Nanobody Design Against a PemK/MazF Family Toxin

The target is a PemK/MazF family toxin from a type II toxin-antitoxin system of Enterobacterales. The site combines strands, nearby loops and a helix near the C-terminus. All structures and binding outcomes here come from computation, not measurement.

Target sequence: MTASANQDTSFTPFFPLATPGSIVWTAFHQLAGVPSKYRPALVIANDPESHAVILAYGTSSTKKVFPGEFIIPKSDPDWAMTGLEVDTKFDLGNTVQLHYTSQWFARAPAPKTKIPQPTNPVMGNLTPQAYKDVAVASTQIKK

Starting nanobody sequence: QVQLQESGGGLVQPGGSLRLSCAASGTSFNSFVMGWYRQAPGKERELVASIVGEDYTTYAESVEGRFTISRDNVKNTLYLQMNSLKPEDTAMYYCRDFARKSWGQGTQVTVSS

Predicted starting complex, target first:
């Protein structure tokens, strides 16, 4: 274990800690220690002791759905609660744990015109149909 | 660190019932997807049931109608109620936290006359 190398001494934490089922605005890359290439991600667990979340990144590449994946489509009747802008696929078999700080997260983008930008990374939540799709996808995860 | 401990296994006659429990320790029971798997001797581990949130459940075809998965987030416990047990249900049963990719130690269920 590296001692102080894991301390987030220069990063701003976000509060409250996102809960499972939240969709959050999350950096996909770090370029020279600067977070970049933000995308939606689905929170599937959190860890209050380390102030971290476990999540699956979203992708707009939706032509194929492999085992363990599911899509939230714009046709979902509850689409407005997601904060998404395009059909988005998530892979429950490919997750990461990230500290819930400015190292990996940013305030969610403003949802639409004339609505203030959120003060935290949460952009939305799973829909009732997406909960069912998660249940199906979870049965397909290889170890 | 989250540790999972299964309990409630044992020897039971065909047609009997058992209730398995899986307790989480270390951190809160705040994972979105939990599940029960089983592994019979010489076979691969297979999914038995899963639960998303509190009430979206799925079951393997071989156990549907006989087994019920549930969870209690206040007690940090996952349950598997197993009714109408058959010799084919004999296996080591494991609790799984999908988000953390962690397993319990397992609890043995043996269905034999």
């Amino acid at each position: 274990m590296t001692a102080s190398a894991n301390q987030d001494t220069s990063f701003t934490p976000f509060f409250p800690l996102a809960t499972p089922g939240s969709i959050v605005w999350t950096a996909f890359h770090q370029l020279a220690g600067v977070p970049s290439k933000y995308r939606p991600a689905l929170v599937i667990a959190n860890d209050p002791e380390s102030h971290a979340v476990i999540l699956a990144y979203g992708t707009s590449s939706t032509k194929k759905v492999f085992p363990g994946e599911f899509i939230i489509p714009k046709s979902d009747p509850d689409w407005a609660m997601t904060g998404l802008e395009v059909d988005t696929k998530f892979d429950l078999g490919n997750t990461v744990q990230l500290h819930y700080t400015s190292q990996w997260f940013a305030r969610a983008p403003a949802p639409k015109t004339k609505i203030p930008q959120p003060t935290n990374p949460v952009m939305g939540n799973l829909t009732p149909q997406a909960y069912k799709d998660v249940a199906v996808a979870s049965t397909q995860i290889k170890k | 660190q989250v540790q999972l401990q299964e309990s409630g296994g044992g020897l039971v006659q065909p047609g009997g019932s058992l209730r398995l429990s899986c307790a989480a320790s270390g951190t809160s029971f705040n994972s979105f997807v939990m599940g029960w798997y089983r592994q019979a001797p010489g076979k691969e581990r297979e999914l038995v049931a899963s639960i998303v949130g509190e009430d979206y459940t799925t079951y393997a075809e071989s156990v549907e109608g006989r087994f019920t998965i549930s969870r209690d987030n206040v007690k940090n416990t996952l349950y598997l109620q197993m009714n109408s047990l058959k010799p084919e249900d004999t296996a080591m049963y494991y609790c799984r936290d999908f988000a953390r990719k962690s397993w319990g130690q397992g609890t043995q269920v043996t269905v034999s006359s």

Numbering is sequential along each chain rather than by an antibody scheme. Every change is made in the binder, and each trial builds on the running best, initially the starting nanobody.

Problem: In trial 1, would F32D strengthen the predicted grip on the target? F32, in CDR1, rests against target P20, G21, I44, L126, Y131 and V134, and shares a backbone hydrogen bond with I44.

Solution: No, the predicted grip is far weaker, and no reliable binding pose emerges. Burying a charged aspartate in this largely hydrophobic pocket is probably too costly. The start remains the running best.

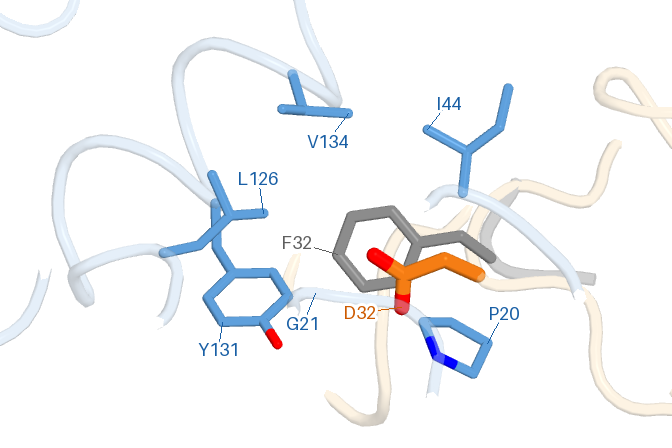
F32D near target I44, L126 and V134, with the old side chain gray, the new one orange and target residues blue. Dashes in these pictures mark polar contacts in a single prediction; the text counts only contacts that most of the models share.

Problem: For trial 2, describe how T27N/T58W is predicted to bind compared with the running best. T27 (CDR1) grazes target D47 and P48, while T58 (CDR2) leans on target T139.

Solution: It is predicted to bind more weakly and is dropped. N27 finds no stable partner, W58 still touches only target T139, and binder N30 stops packing against target N46. The extra bulk seems to buy nothing, though either change could be responsible.

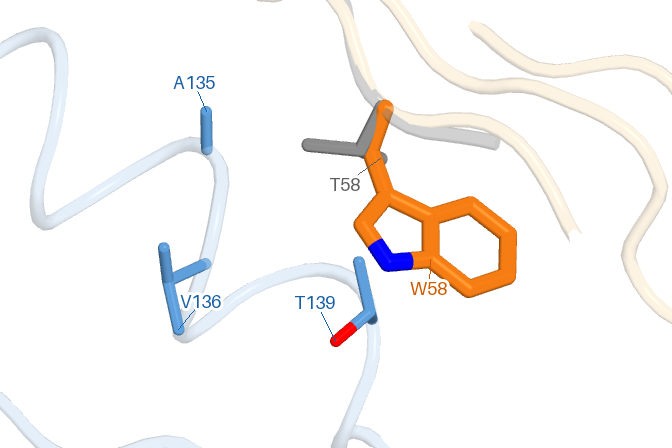
T58W beside target A135, V136 and T139.

Problem: How should trial 3, F32V/A99K, rank against the running best in predicted binding? F32 fills the hydrophobic pocket, and A99 (CDR3) touches target I44 and I54.

Solution: Far below, with no dependable pose, so it is discarded. Valine may underfill the pocket, and lysine brings length and charge to a nonpolar spot. Their effects cannot be separated.

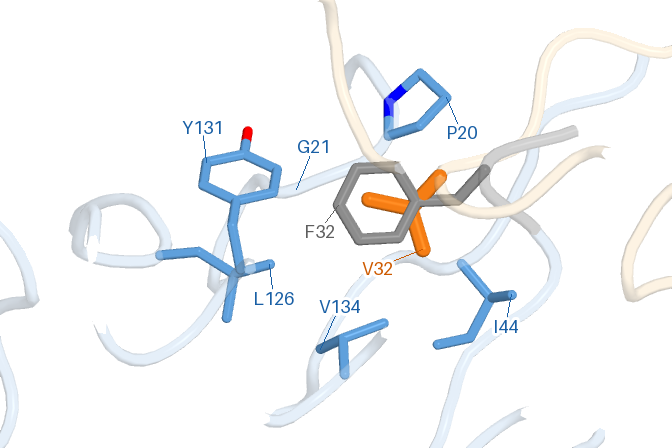
F32V among target P20, I44, L126 and V134.

Problem: Should trial 4, S31K/S50R/R100Y, be considered a predicted gain in binding? S31 (CDR1) brushes target I44 and A45, and S50 (CDR2) hydrogen-bonds to target S138. R100 (CDR3) bonds to the backbone of target N46 and lies against I54.

Solution: No, it shows a large predicted loss, lacks a credible pose and is dropped. Long cations may crowd the places the serines occupied, and tyrosine is unlikely to reproduce the arginine's bond.

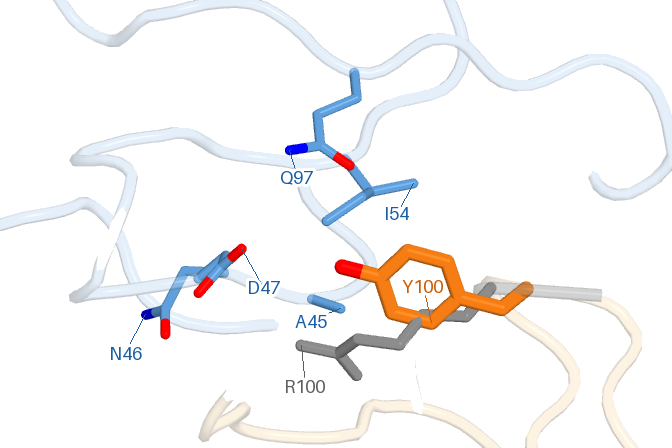
R100Y near target N46, D47 and I54.

Problem: Is trial 5, F98L/A99Y, predicted to bind better than, worse than or the same as the running best? F98 (CDR3) contacts target S138 and I141, and A99 contacts target I44 and I54.

Solution: Worse, so it is not kept. L98 retains only target I141, and Y99 has no lasting contact. Binder N30 and R100 both lose hydrogen bonds to target N46, suggesting that tyrosine's bulk shifts the loops.

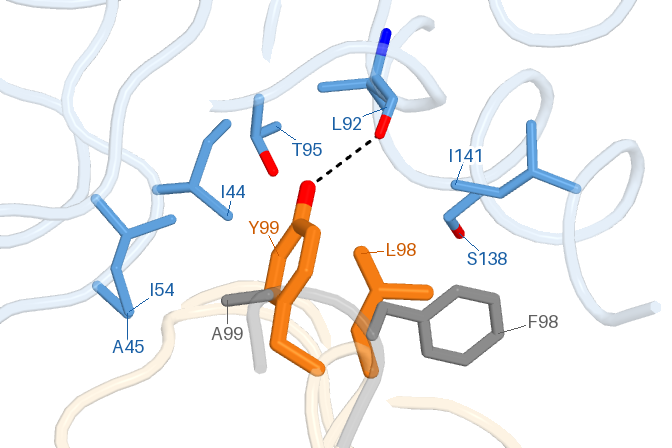
F98L/A99Y near target I44, I54, S138 and I141.

Problem: In trial 6, would F32I/V52T/F98L tighten the predicted grip? F32 occupies the pocket, V52 (CDR2) touches target V134 and A135, and F98 touches target S138 and I141.

Solution: No, predicted binding stays roughly where it was, and the start is retained. I32 contacts target L42, I44, Y131 and V134 and preserves the backbone bond. T52 keeps target A135, and L98 keeps S138. The pocket apparently accepts an aliphatic residue, and this tolerance of F98L casts suspicion on A99Y in trial 5.

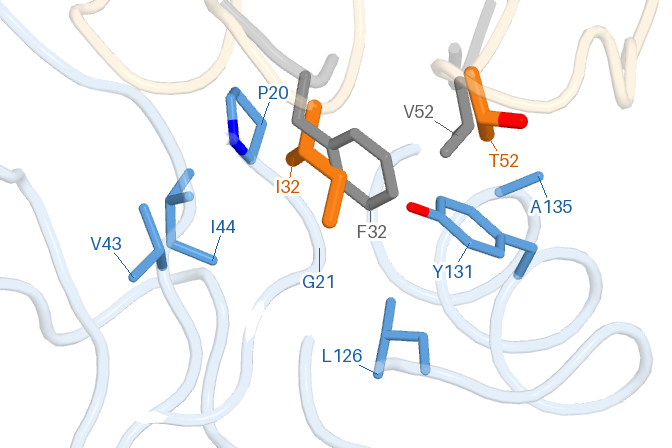
F32I/V52T near target I44, Y131 and A135.

Problem: For trial 7, how does predicted binding of V52M/Y56E compare with the running best? Both positions are in CDR2 and face the target helix, V52 at V134 and A135, and Y56 at Y131 and K132.

Solution: It is much weaker, with no reliable pose, and the variant is discarded. Glutamate could in principle pair with target K132, but it lacks the ring's broad packing surface. Methionine may also be too long.

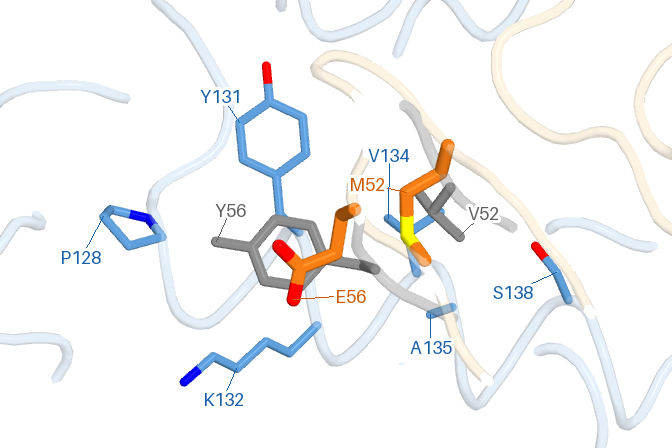
V52M/Y56E beside target Y131, K132, V134 and A135.

Problem: Where should trial 8, S31A/F32K/T58M, rank in predicted binding? S31 skims target I44 and A45, F32 sits in the pocket, and T58 meets target T139.

Solution: Far below the running best, without a trustworthy pose, so it is dropped. As in trial 1, a charge in the pocket is the likely problem, although the other changes may contribute.

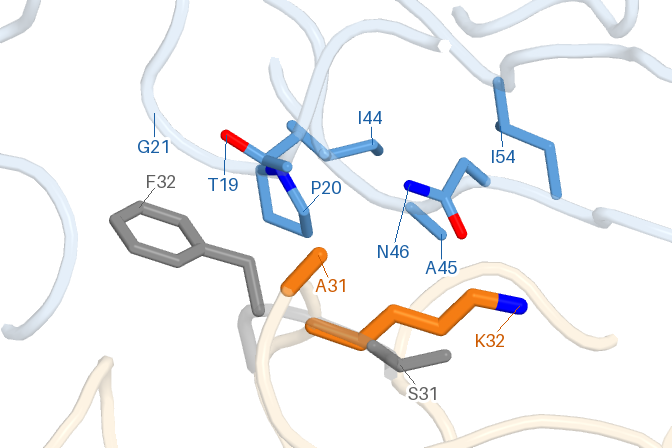
S31A/F32K laid onto the earlier design's pose, near target P20, I44 and A45.

Problem: Does trial 9, F29L/T58D/K101Q, count as a predicted gain in binding? F29 (CDR1) has no regular target contact, T58 touches target T139, and K101 (CDR3) grazes target G93 and T95.

Solution: Yes, it gains predicted binding and becomes the running best. L29 and D58 make no consistent contact, and Q101 only brushes target L92, G93, I141 and K143. Elsewhere, binder T27 gains a hydrogen bond to target D47, and binder V52 reaches target Y131, while binder A99 leaves target I54. The loops may settle more favorably, but the contacts single out no change.

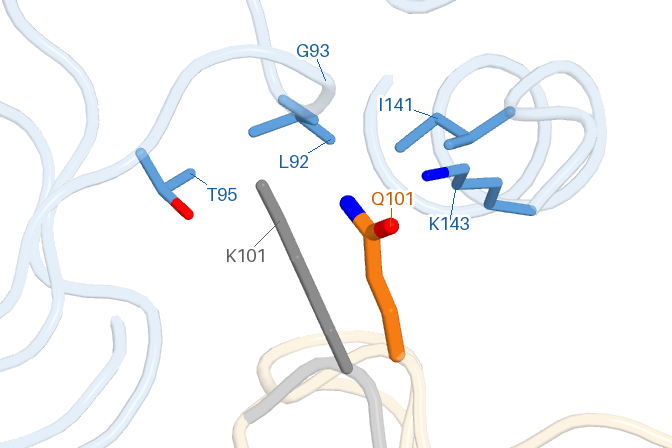
K101Q near target L92, G93, I141 and K143.

Problem: Is predicted binding better, worse or the same in trial 10, S31V/R96N/Q101S? S31 lightly touches target I44 and A45, R96 (CDR3) hydrogen-bonds to the backbone of target K143, and Q101 skims the region around target G93.

Solution: Much worse, and the running best stands. V31 packs against target A45, N96 meets target K143 without the arginine's bond, and S101 loses touch. Despite other new contacts with K143, binder T27 and R100 lose their hydrogen bonds to the target. Both CDR1 and CDR3 may be displaced.

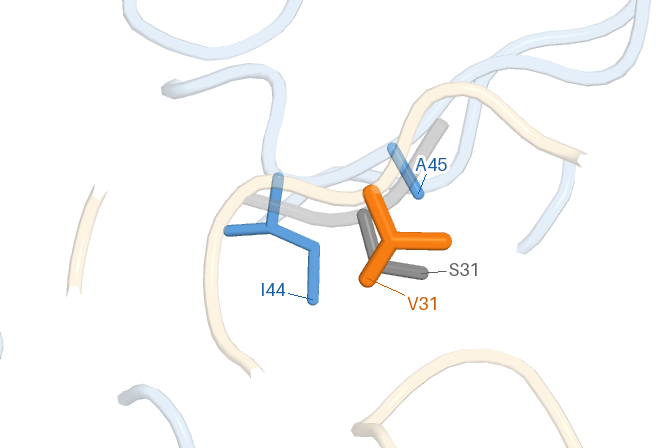
S31V beside target I44 and A45.

Problem: In trial 11, would S31F strengthen the predicted grip? S31 has only a glancing contact with target I44 and A45.

Solution: No, it weakens the predicted grip and is dropped. F31 finds no steady partner, while neighboring F32 loses its backbone bond to target I44 and its contact with V134. The ring probably pushes CDR1 out of position, so a light contact need not mean spare room.

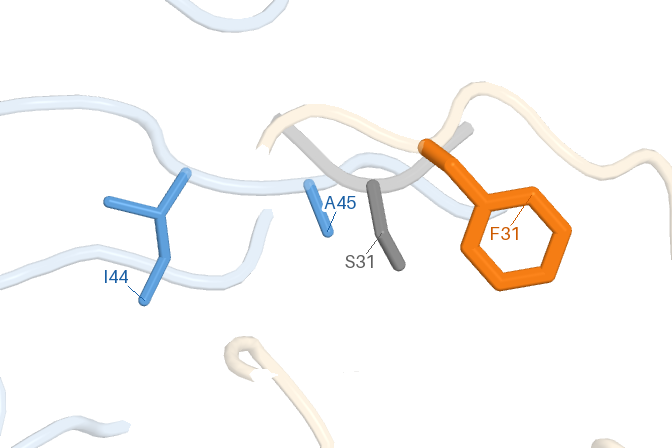
S31F next to target I44 and A45.

Problem: For trial 12, describe the predicted binding of F32L/R96K/A99R relative to the running best. F32 fills the pocket, R96 bonds to the backbone of target K143, and A99 touches target I44.

Solution: It is weaker, and the changes are not kept. L32 holds target P20, I44, L126 and V134, along with the backbone bond. K96 loses contact, and R99 reaches target I44 and A45 as binder R100 lets go of target N46 and I54. The CDR3 changes look the likelier cause.

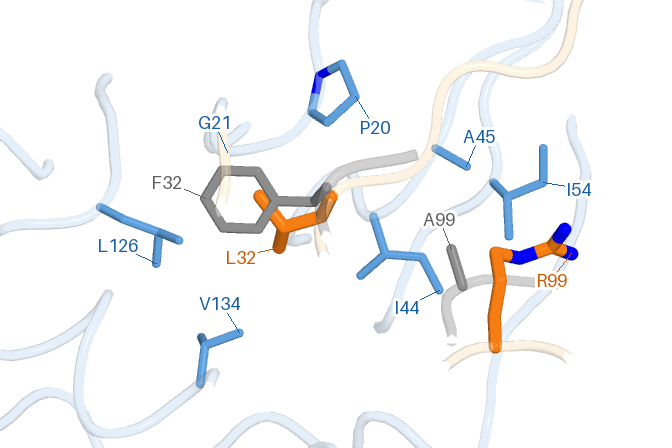
F32L/A99R near target I44, A45, I54 and V134.

Problem: How should trial 13, N30T/F32L/A99Y, rank in predicted binding? N30 (CDR1) packs against and hydrogen-bonds to target N46, F32 lies in the pocket, and A99 meets target I44.

Solution: Below the running best, which stands. T30 still bonds to target N46 but loses the packing, and L32 sits as in trial 12. Y99 covers target I44, A45 and I54, while binder R100 loses N46 and I54 and binder T27 loses target D47. A large residue at 99 seems to displace its neighbor.

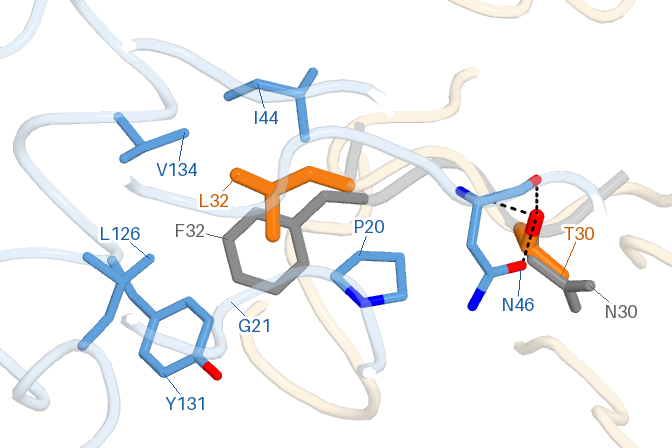
N30T/F32L near target I44, N46 and V134.

Problem: Should trial 14, Q101F, be considered a predicted gain in binding? Q101 only grazes target L92, G93, I141 and K143.

Solution: Yes, predicted binding improves, and this becomes the running best. F101 packs against target G93 and I141, with no losses elsewhere. The ring probably covers nonpolar surface that glutamine left exposed, and here the credit belongs to one change.

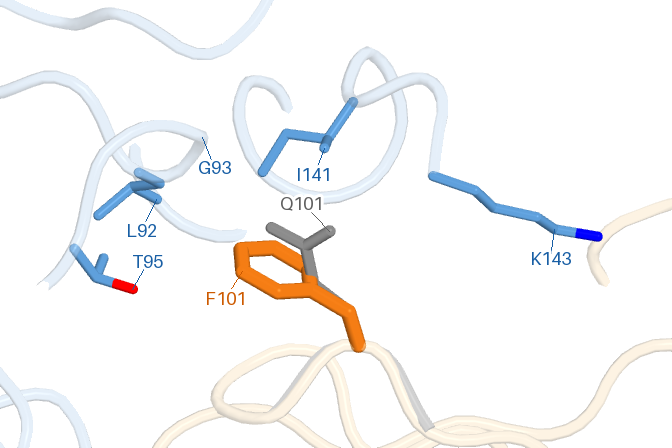
Q101F among target L92, G93, I141 and K143.

Problem: Is trial 15, Y56Q/F98H, better, worse or the same in predicted binding? Y56 lies against target Y131 and K132, and F98 against target S138.

Solution: Far worse, so it is discarded. Q56 merely brushes target K132. H98 keeps its packing and adds a bond to the backbone of target S138, but binder N30 loses its backbone-to-backbone bond with target N46. Together with trial 7, this suggests that the ring at 56 matters, though neither trial isolates it.

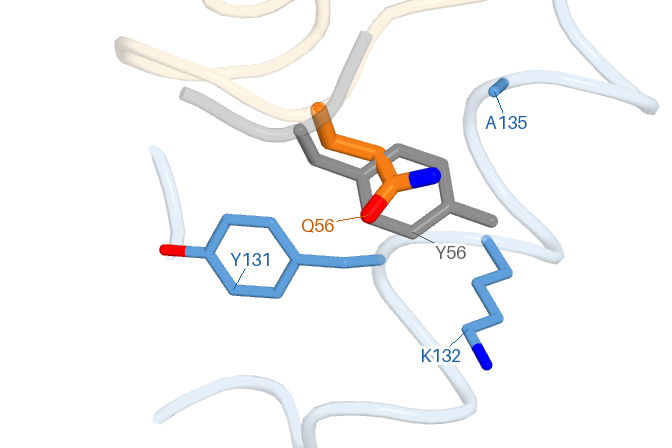
Y56Q beside target Y131, K132 and A135.

Problem: In trial 16, would F32L/V33S strengthen the predicted grip? F32 occupies the pocket, and V33 (CDR1) skims target V134 and S138.

Solution: Yes, it strengthens predicted binding and becomes the running best. L32 keeps target P20, I44, L126, V134 and the backbone bond, while S33 hydrogen-bonds to target S138. Binder Y56 also reaches target A135, and binder F101 reaches target L92. The smaller pair may seat more closely, with the new hydroxyl finding a polar partner, but neither change is tested alone.

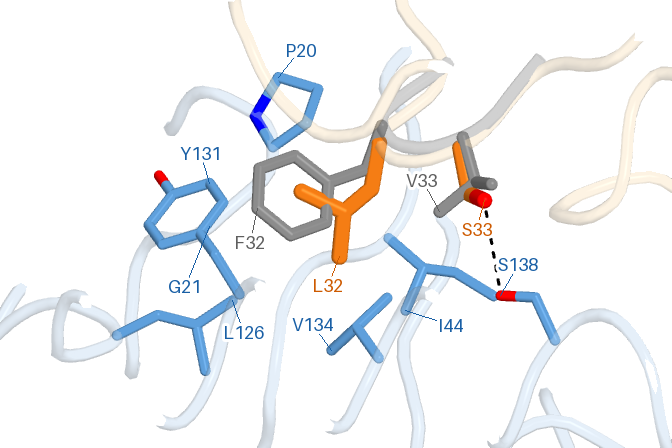
F32L/V33S near target I44, L126, V134 and S138.

Problem: For trial 17, describe how A99L is predicted to bind compared with the running best. A99 touches target I44.

Solution: It is predicted to bind more weakly and is dropped. L99 reaches target I44, L92 and S138, but binder F101 loses L92. Even an uncharged side chain seems to crowd its neighbors here.

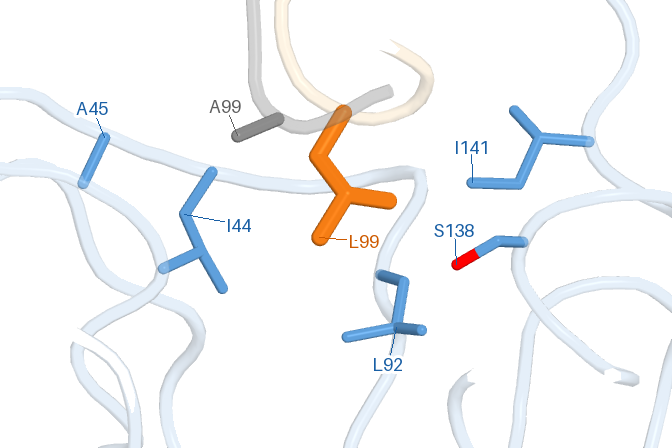
A99L near target I44, L92 and S138.

Problem: How should trial 18, A99W, rank against the running best in predicted binding? The alanine's methyl group rests on target I44.

Solution: Below it, so alanine stays. W99 packs against target I44, L92 and I141 and bonds to the L92 backbone. However, binder N30 loosens its fit against target N46, and binder R96 loses its bond to target K143. The bulk probably disturbs more than its added contacts repay.

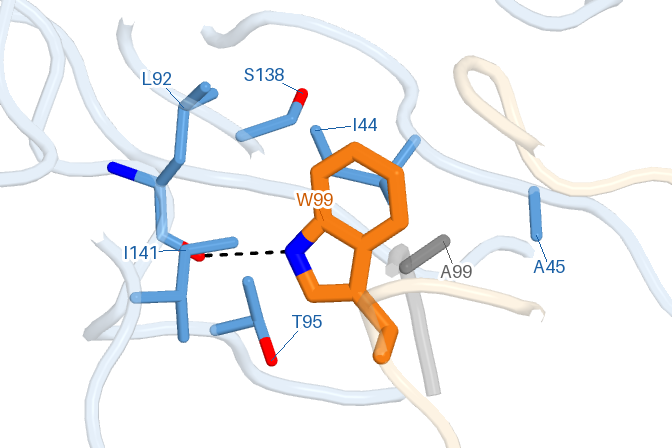
A99W near target I44, L92 and I141.

The overall best design comes from trial 16 and carries F29L/F32L/V33S/T58D/K101F. It is predicted to bind far better than the start, with a confidently modelled interface.

Final nanobody sequence: QVQLQESGGGLVQPGGSLRLSCAASGTSLNSLSMGWYRQAPGKERELVASIVGEDYTDYAESVEGRFTISRDNVKNTLYLQMNSLKPEDTAMYYCRDFARFSWGQGTQVTVSS

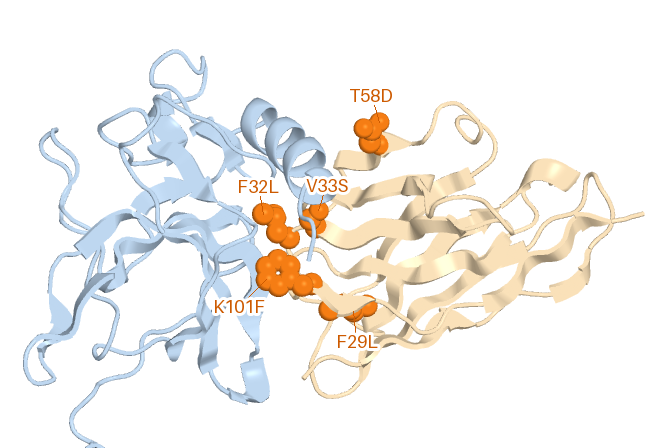
The final complex, with the target pale blue, the binder pale orange and side chains that differ from the start as orange spheres.

The predictions favor a sizeable hydrophobic residue at binder position 32, such as leucine or phenylalanine, in the pocket of target P20, I44, L126 and V134, with its backbone bonded to I44. They favor phenylalanine at binder 101 against target L92, G93 and I141. Along the target helix, the preferred design places V52, the ring of Y56 and F98 for packing, and the small polar S33 for a bond to target S138.

Around this core, the predictions favor preserving the hydrogen bonds from binder N30 and R100 to target N46, binder T27 to target D47, and binder R96 to target K143. They disfavor charge at binder 32, bulk at 31 and, less certainly, removal of the ring at 56. Position 99 is best left as alanine, since every larger residue tried there comes with weaker predicted binding, even when it touches more of the target.